The target was the sulfur carrier subunit of molybdopterin synthase from the yeast Ogataea. The site combined a strand and loop near its N terminus, an acidic loop in mid-chain and its C-terminal tail. The binder was a nanobody, numbered sequentially along its chain. All complexes were modeled, so structures and outcomes alike were predictions rather than measurements.

Target sequence: MVAVAIEYFGPAKTYTNGVAHERVELTEPATLNTLIQHVGRSYSSEFAQYIVSSCGVVVNEDYVETERIGIEFFGKNIALQSGDVVGIIPPVSSG

Starting nanobody: QVQLAETGGGLVQPGGARTLSCAASESISSFIFMGWYRQAPGKPRELVAEIDMGDYAYYGDSLKGRFTISRDNAANTVNLQMNNLAPEDTALYYCNAIRMGPRRVQSYWGQGTQVTVSS

Predicted complex (target, then binder):
């Protein structure tokens, strides 16, 4: 099991009903993809799609480079290790 | 470089109110999110409130309705109005600011201001 944290910023919290931070345990091999699929099962597939299509994603504050074609490909080659912190940073409009 | 300074902490009686203020050394318009977090002794740090650059506010799971975050562009501060305070609100309150850098997110923290709720 790989234990990671996920942090939700701004409008992402509307999908999580106000949860800003949570710890997630993933079966090995753990990837950004398996984490986002877990989020979709925990909250909604709509939220997982929102993350993949619209949100910036960081691991330990570093931007990730990954395909944004769909949930099934997102982050498959980005391995996660215990103690990693994944941030979900939606786009924001200044008006 | 970026400095955040919290003010407004102190001792408050149960049921009381308090306004915390976070002043930034740079324009608050440069951050995509600013917010308040708190940490009570023996507990992990938790989100209290967050405001984005579009002035939409987001609140921690357990704090809905008692706390209000706002932006004051003229004073260059982000403020937290806390009402109906209870002993469980006793914590060190931190200001946080988030900016999108070219290769990574940049996260800045203040030193914190103590709020203590006691009878």
């Amino acid at each position: 099991m790989v234990a990671v944290a996920i942090e939700y910023f701004g409008p992402a919290k509307t999908y999580t009903n106000g949860v800003a931070h949570e710890r997630v345990e993933l079966t090995e091999p753990a990837t950004l993809n398996t984490l986002i699929q877990h989020v979709g099962r925990s909250y909604s597939s709509e939220f997982a799609q929102y993350i993949v299509s619209s949100c910036g994603v960081v691991v330990n504050e570093d931007y990730v480079e990954t395909e944004r074609i769909g949930i099934e490909f997102f982050g498959k080659n980005i391995a996660l290790q215990s103690g990693d912190v994944v941030g979900i940073i939606p786009p924001v409009s200044s008006g | 470089q970026v400095q955040l300074a919290e003010t407004g902490g102190g001792l408050v009686q149960p049921g009381g109110a308090r306004t915390l203020s976070c002043a930034a050394s740079e324009s608050i318009s440069s951050f995509i999110f600013m917010g308040w977090y708190r940490q009570a002794p023996g507990k992990p740090r938790e989100l209290v409130a967050e405001i984005d650059m579009g002035d939409y506010a987001y609140y921690g799971d357990s704090l809905k309705g008692r706390f209000t975050i706002s932006r004051d562009n003229a004073a260059n501060t982000v403020n937290l109005q806390m009402n109906n305070l209870a002993p469980e609100d006793t914590a060190l309150y931190y200001c946080n600011a988030i900016r999108m850098g070219p290769r990574r997110v940049q996260s800045y923290w203040g030193q914190g201001t103590q709020v203590t709720v006691s009878s």

Each mutant carried replacements in the nanobody and was compared with the incumbent, the best design so far.

## Mutant 1

Gly54→Tyr, Ile98→Phe and Arg104→Leu altered residues that respectively grazed target Ser93, packed on target Phe9 and formed salt bridges with target Glu61 and Asp62. Computed binding fell sharply. No reliable pose emerged; lost charge pairing or added bulk could have been responsible.

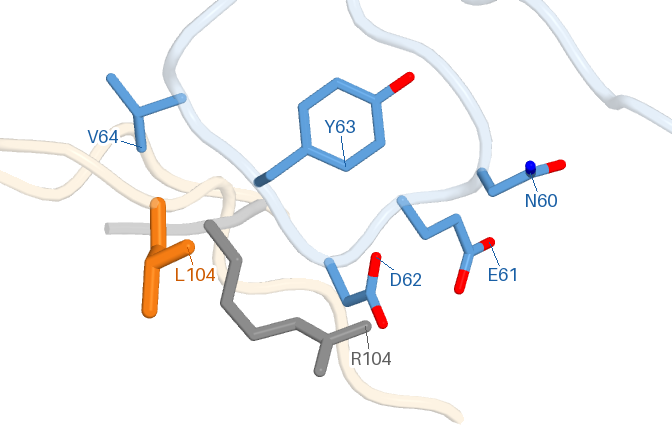
Arg104→Leu beside target Asn60 to Val64, with the old side chain gray, the new one orange and target residues blue. These views use one predicted model apiece and draw its polar contacts as dashes; the text follows the consensus of the predictions, so the two can differ.

## Mutant 2

Phe33→Ser removed a CDR1 ring lying against target Phe9, Gly10 and Val92, while Val105→Thr changed a CDR3 residue touching target Val58 and Ile89. Computed binding dropped steeply, leaving the pose uncertain. Both replacements probably put hydroxyls where nonpolar surface was preferred.

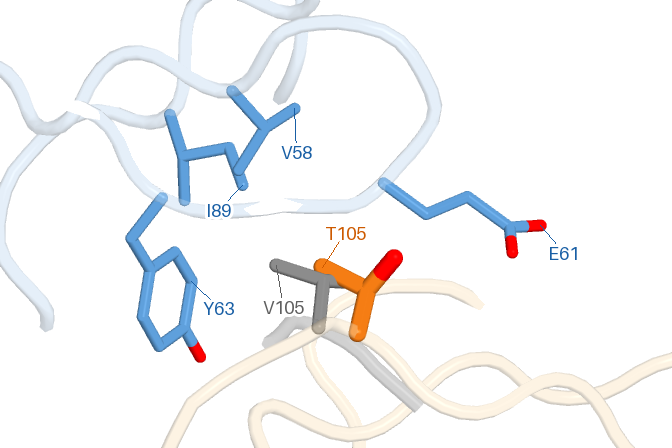
Val105→Thr near target Val58, Glu61, Tyr63 and Ile89.

## Mutant 3

Gly101→Asp and Arg104→Asp changed two CDR3 residues whose backbones hydrogen-bonded to target Tyr63. A large fall in computed binding followed, without a dependable pose. The new carboxylates were plausibly repelled by target Glu61 and Asp62.

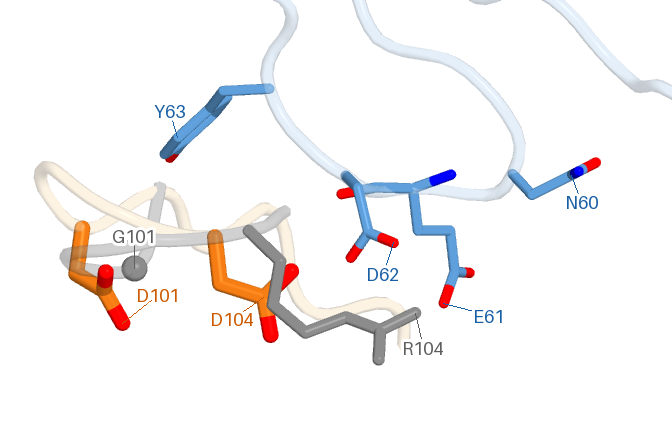
Arg104→Asp and Gly101→Asp, overlaid on the earlier pose near target Asn60 to Tyr63.

## Mutant 4

Phe33→Asn replaced the CDR1 ring, alongside Arg103→Ile and Ser107→Lys, both at the fringe of the target's acidic loop. Computed binding went down. The pose shifted, and Lys107 paired with target Glu61, but Asn33 retained only target Phe9, suggesting that the new salt bridge could not offset lost packing.

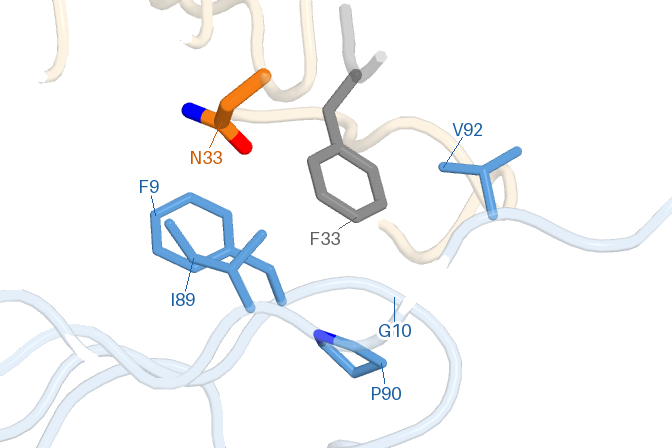
Phe33→Asn among target Phe9, Gly10, Ile89, Pro90 and Val92.

## Mutant 5

Tyr58→Trp enlarged a CDR2 ring resting on target Gly10 and Pro11; Gly54→Arg and Ser107→Gln changed residues that brushed target Ser93 and Glu61, respectively. Computed binding rose, making this the incumbent. Trp58 kept the old ring's partners and Arg54 packed on Ser93. Broader coverage may have helped, though no replacement was tested alone.

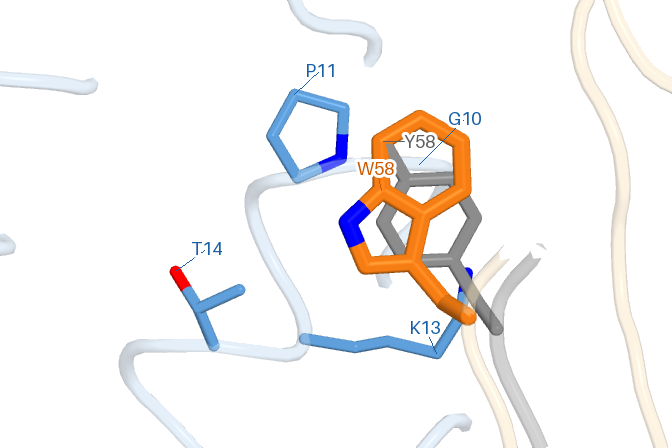
Tyr58→Trp beside target Gly10, Pro11, Lys13 and Thr14.

## Mutant 6

Gly101→Thr and Pro102→Asn altered the CDR3 turn, where the glycine hydrogen-bonded to target Tyr63 and the proline skimmed it. Computed binding declined. Neither new residue held a stable contact, and binder Arg104 lost its hydrogen bonds to target Asn60 and Tyr63, hinting at a reshaped loop.

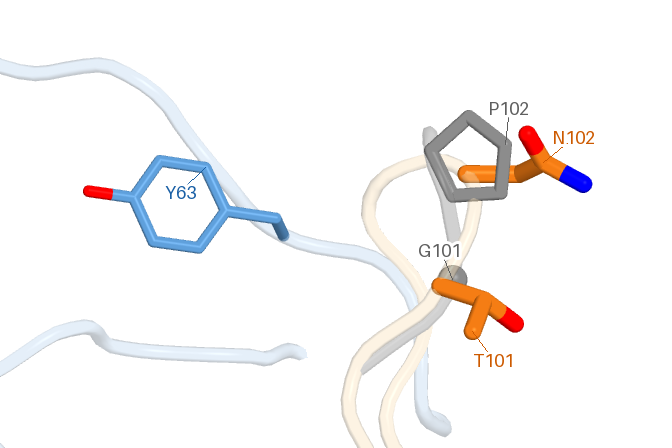
Gly101→Thr and Pro102→Asn near target Tyr63.

## Mutant 7

Phe33→Asn, Arg103→Lys and Arg104→Tyr changed the ring over target Phe9 to Pro11, a light contact with target Tyr63, and the salt-bridging arginine. Computed binding went far down. No convincing pose remained, perhaps because ring packing and charge pairing were removed together.

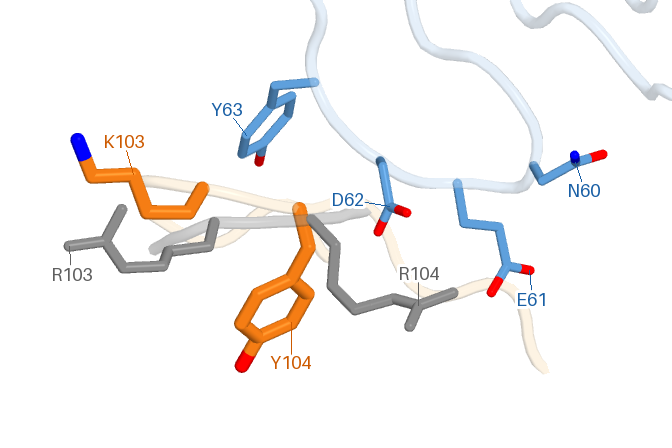
Arg104→Tyr and Arg103→Lys, overlaid on the earlier pose near target Asn60 to Tyr63.

## Mutant 8

Tyr56→Asn and Tyr59→Asn replaced CDR2 rings that packed on target Ser93 and grazed target Gly18, while Gly101→Thr again changed the glycine bonded to target Tyr63. The fall in computed binding was large. Neither asparagine engaged the target, and binder Arg104 lost the same hydrogen bonds as in mutant 6, implicating the shared threonine.

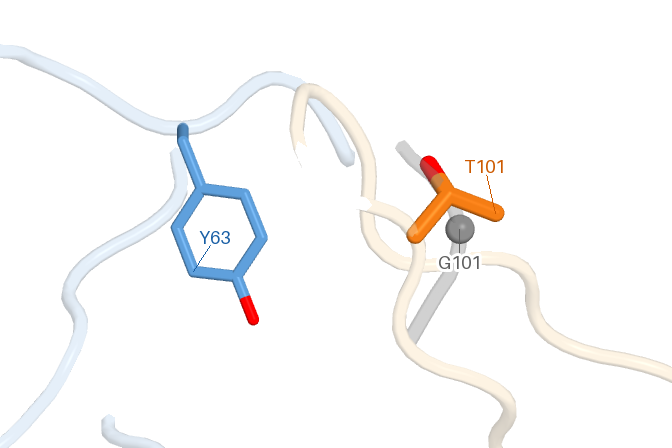
Gly101→Thr beside target Tyr63.

## Mutant 9

Phe33→Leu and Ile98→Leu changed two residues packed on target Phe9, and Arg104→Leu removed the charge facing target Glu61 and Asp62. Computed binding plunged, and the pose was unresolved. Leucine's inability to form salt bridges offered one explanation, the missing ring another.

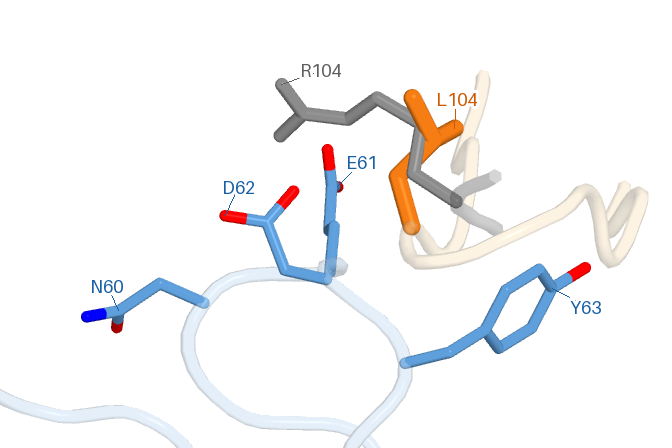
Arg104→Leu, overlaid on the earlier pose near target Asn60 to Tyr63.

## Mutant 10

Phe33→Tyr added a hydroxyl to the ring over target Phe9 to Pro11, while Tyr56→Ala and Tyr59→Leu removed the rings near target Ser93 and Gly18. Computed binding went up, and all three were carried forward. Tyr33 kept its packing, reached target Ile89 and hydrogen-bonded to the backbone of target Pro90, the likeliest source of the gain. Ala56 and Leu59 made no lasting contact, so those rings appeared dispensable.

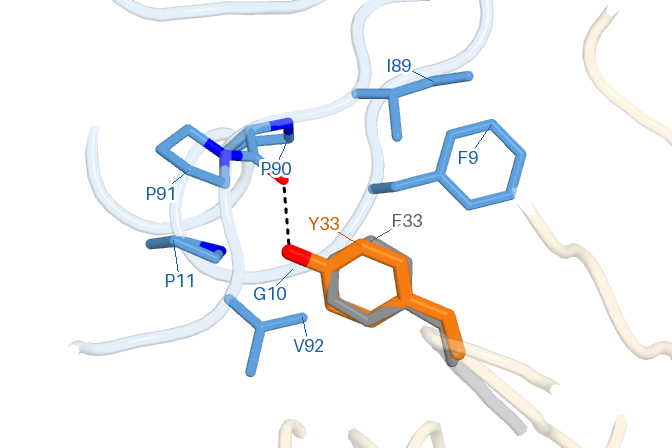
Phe33→Tyr among target Phe9 to Pro11 and Ile89 to Val92.

## Mutant 11

Ile98→Trp enlarged a residue packed on target Phe9 and Ile89, Arg103→Phe changed one skimming target Tyr63, and Arg104→Met neutralized the salt-bridging position. Computed binding was far lower. With no trustworthy pose, crowding and lost charge both remained possible causes.

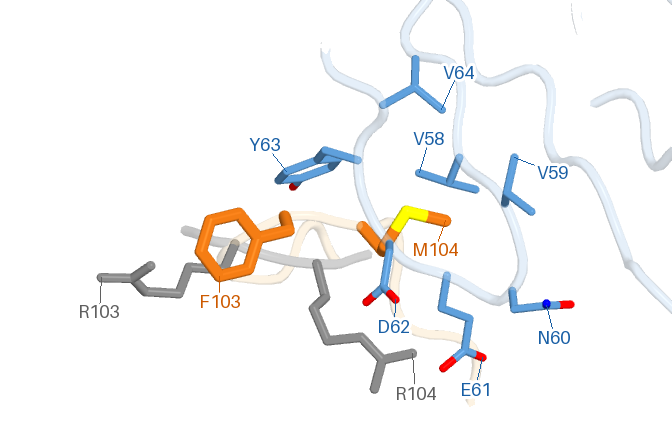
Arg104→Met and Arg103→Phe, overlaid on the earlier pose near target Val58 to Val64.

## Mutant 12

Tyr33→Thr removed the ring bonded to target Pro90, Val105→Ala shortened a side chain against target Val58 and Ile89, and Arg103→Phe recurred beside target Tyr63. Computed binding sank steeply. No pose was credible, and the smaller side chains presumably left the hydrophobic patch poorly covered.

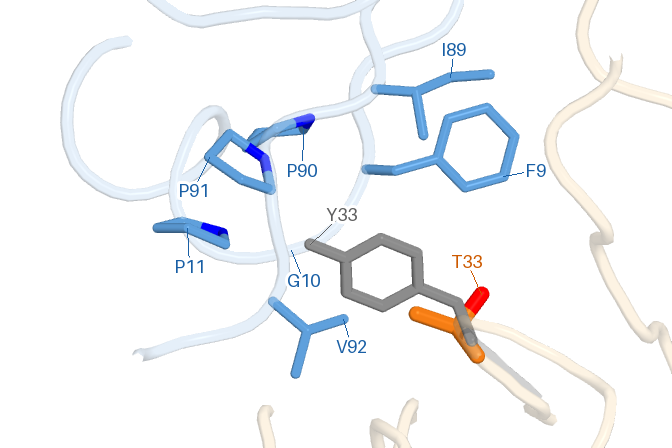
Tyr33→Thr, overlaid on the earlier pose near target Phe9 to Pro11 and Ile89 to Val92.

## Mutant 13

Ile32→Thr and Arg103→Asn changed light contacts with target Val92 and Tyr63, respectively, while Arg104→Leu again removed the partner of target Glu61 and Asp62. Computed binding went down heavily. Thr32 packed on Val92, but Leu104 merely brushed Tyr63 and binder Tyr33 left target Phe9, suggesting that the salt bridges had helped seat the nanobody.

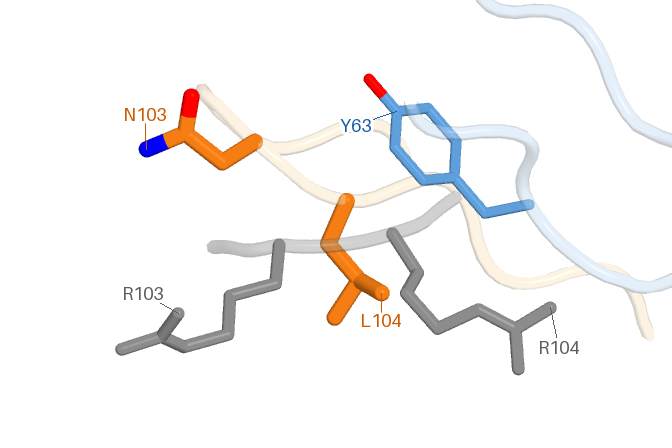
Arg104→Leu and Arg103→Asn near target Tyr63, with the old binder overlaid on the new pose.

## Mutant 14

Met53→Ile and Arg54→Gly changed two CDR2 residues packed on target Val92, and Ile98→Leu reshaped one against target Phe9 and Ile89. Computed binding increased, giving a new incumbent. Ile53 and Leu98 preserved their packing, while the restored Gly54 backbone and binder Asp52 both hydrogen-bonded to target Ser93. Glycine may have let the loop settle against the tail.

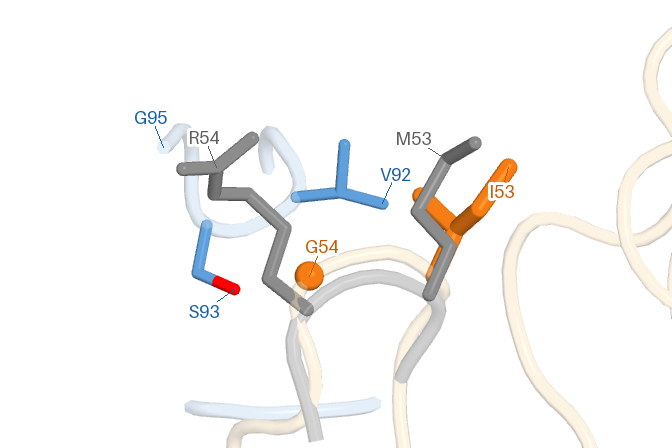
Arg54→Gly and Met53→Ile beside target Val92, Ser93 and Gly95.

## Mutant 15

Met100→Ala trimmed a side chain packed on target Tyr63 and Ile89, and Gln106→Glu changed one without a stable target contact. Up went computed binding, and both replacements were kept. Ala100 and Glu106 scarcely met the target. Binder Arg103 gained a backbone hydrogen bond with Tyr63, but binder Gly101 lost its own, so the contacts did not clearly explain the gain.

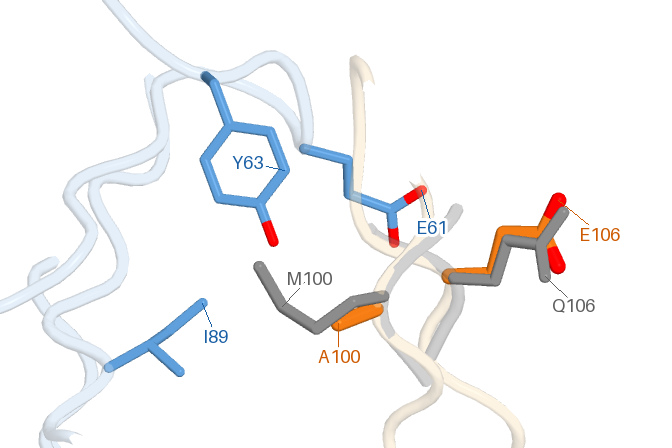
Met100→Ala and Gln106→Glu near target Glu61, Tyr63 and Ile89.

## Mutant 16

Ile32→Phe, Tyr33→Ile and Asp52→Thr changed three residues packed on target Val92, the latter two also hydrogen-bonded to target Pro90 and Ser93, respectively. Computed binding dropped greatly. No reliable pose was found, plausibly because the grip on the tail was disrupted.

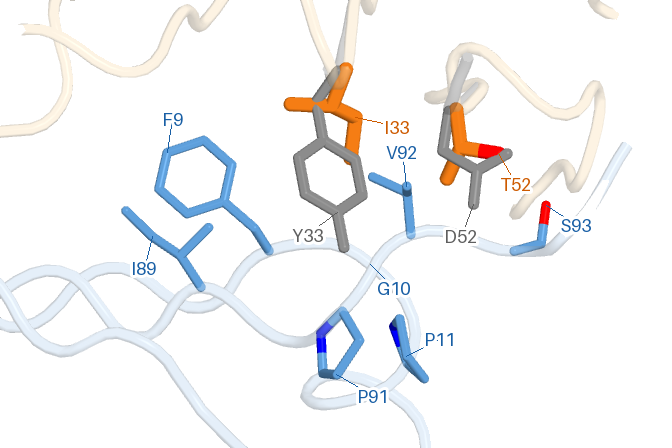
Tyr33→Ile and Asp52→Thr, overlaid on the earlier pose near target Phe9 to Pro11, Val92 and Ser93.

## Mutant 17

Gly54→Thr replaced the glycine bonded to target Ser93, Gly101→Asn one grazing target Tyr63, and Arg104→Thr the partner of target Glu61 and Asp62. Computed binding decreased. All three new residues made only glancing contacts; the loss of the salt bridges and of binder Asp52's bonds to Ser93 probably contributed.

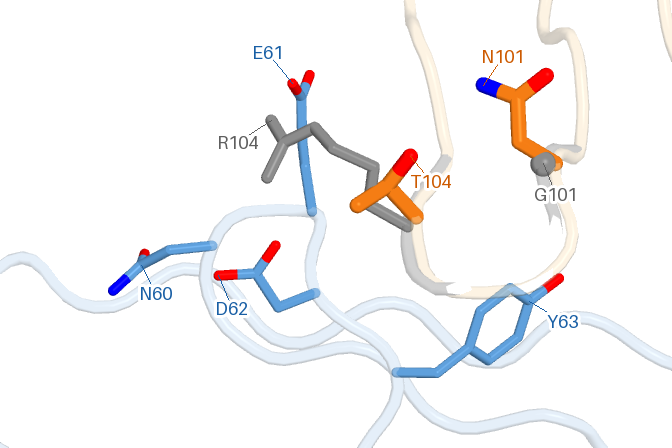
Arg104→Thr and Gly101→Asn near target Asn60 to Tyr63.

## Mutant 18

Gly54→Ala, Asp55→Ser and Ala56→Ser altered the CDR2 turn, where the glycine hydrogen-bonded to target Ser93 and the others brushed it. Computed binding went down. Neither serine held a contact, and binder residues 52 and 54 lost their bonds to Ser93, suggesting that even a methyl group at 54 disturbed this arrangement.

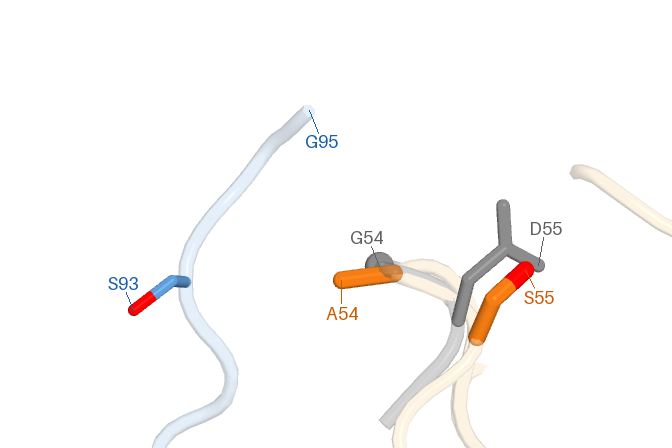
Gly54→Ala and Asp55→Ser beside target Ser93 and Gly95.

## The preferences of the target

Mutant 15 was the best overall, with a confidently modeled interface and computed binding far above the start. It carried Phe33→Tyr, Met53→Ile, Tyr56→Ala, Tyr58→Trp, Tyr59→Leu, Ile98→Leu, Met100→Ala, Gln106→Glu and Ser107→Gln.

Final nanobody: QVQLAETGGGLVQPGGARTLSCAASESISSFIYMGWYRQAPGKPRELVAEIDIGDAAWLGDSLKGRFTISRDNAANTVNLQMNNLAPEDTALYYCNALRAGPRRVEQYWGQGTQVTVSS

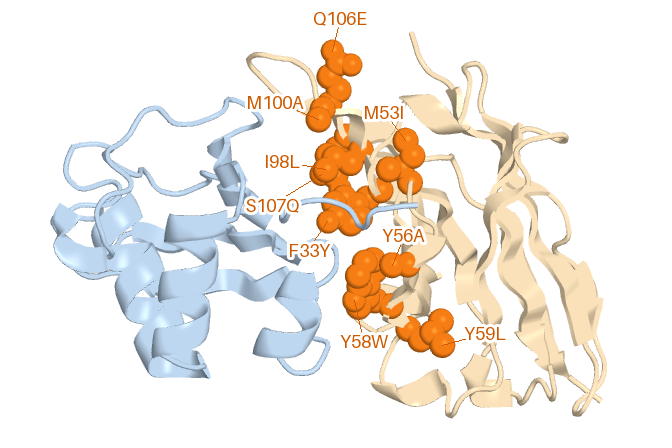
The final complex, with the target pale blue, the binder pale orange and side chains differing from the start as orange spheres.

Because replacements came in groups, individual preferences remained inferences. The predictions favored covering the target's hydrophobic patch (Phe9, Val58, Ile89 and Val92) with an aromatic ring at binder position 33, preferably tyrosine to reach the target Pro90 backbone, and medium aliphatic side chains at 98 and 105. Binder Trp58 suited target Gly10 and Pro11.

Around this core, they favored binder Arg104 against target Glu61 and Asp62, and binder Asp52 and Gly54 for hydrogen bonds to target Ser93. Binder Glu50, never varied, paired with target Lys13. Best avoided, by these predictions, were neutral or acidic residues at binder position 104, nonaromatic ones at 33, aromatic bulk at 98, alanine or threonine at 105, and replacement of Gly101.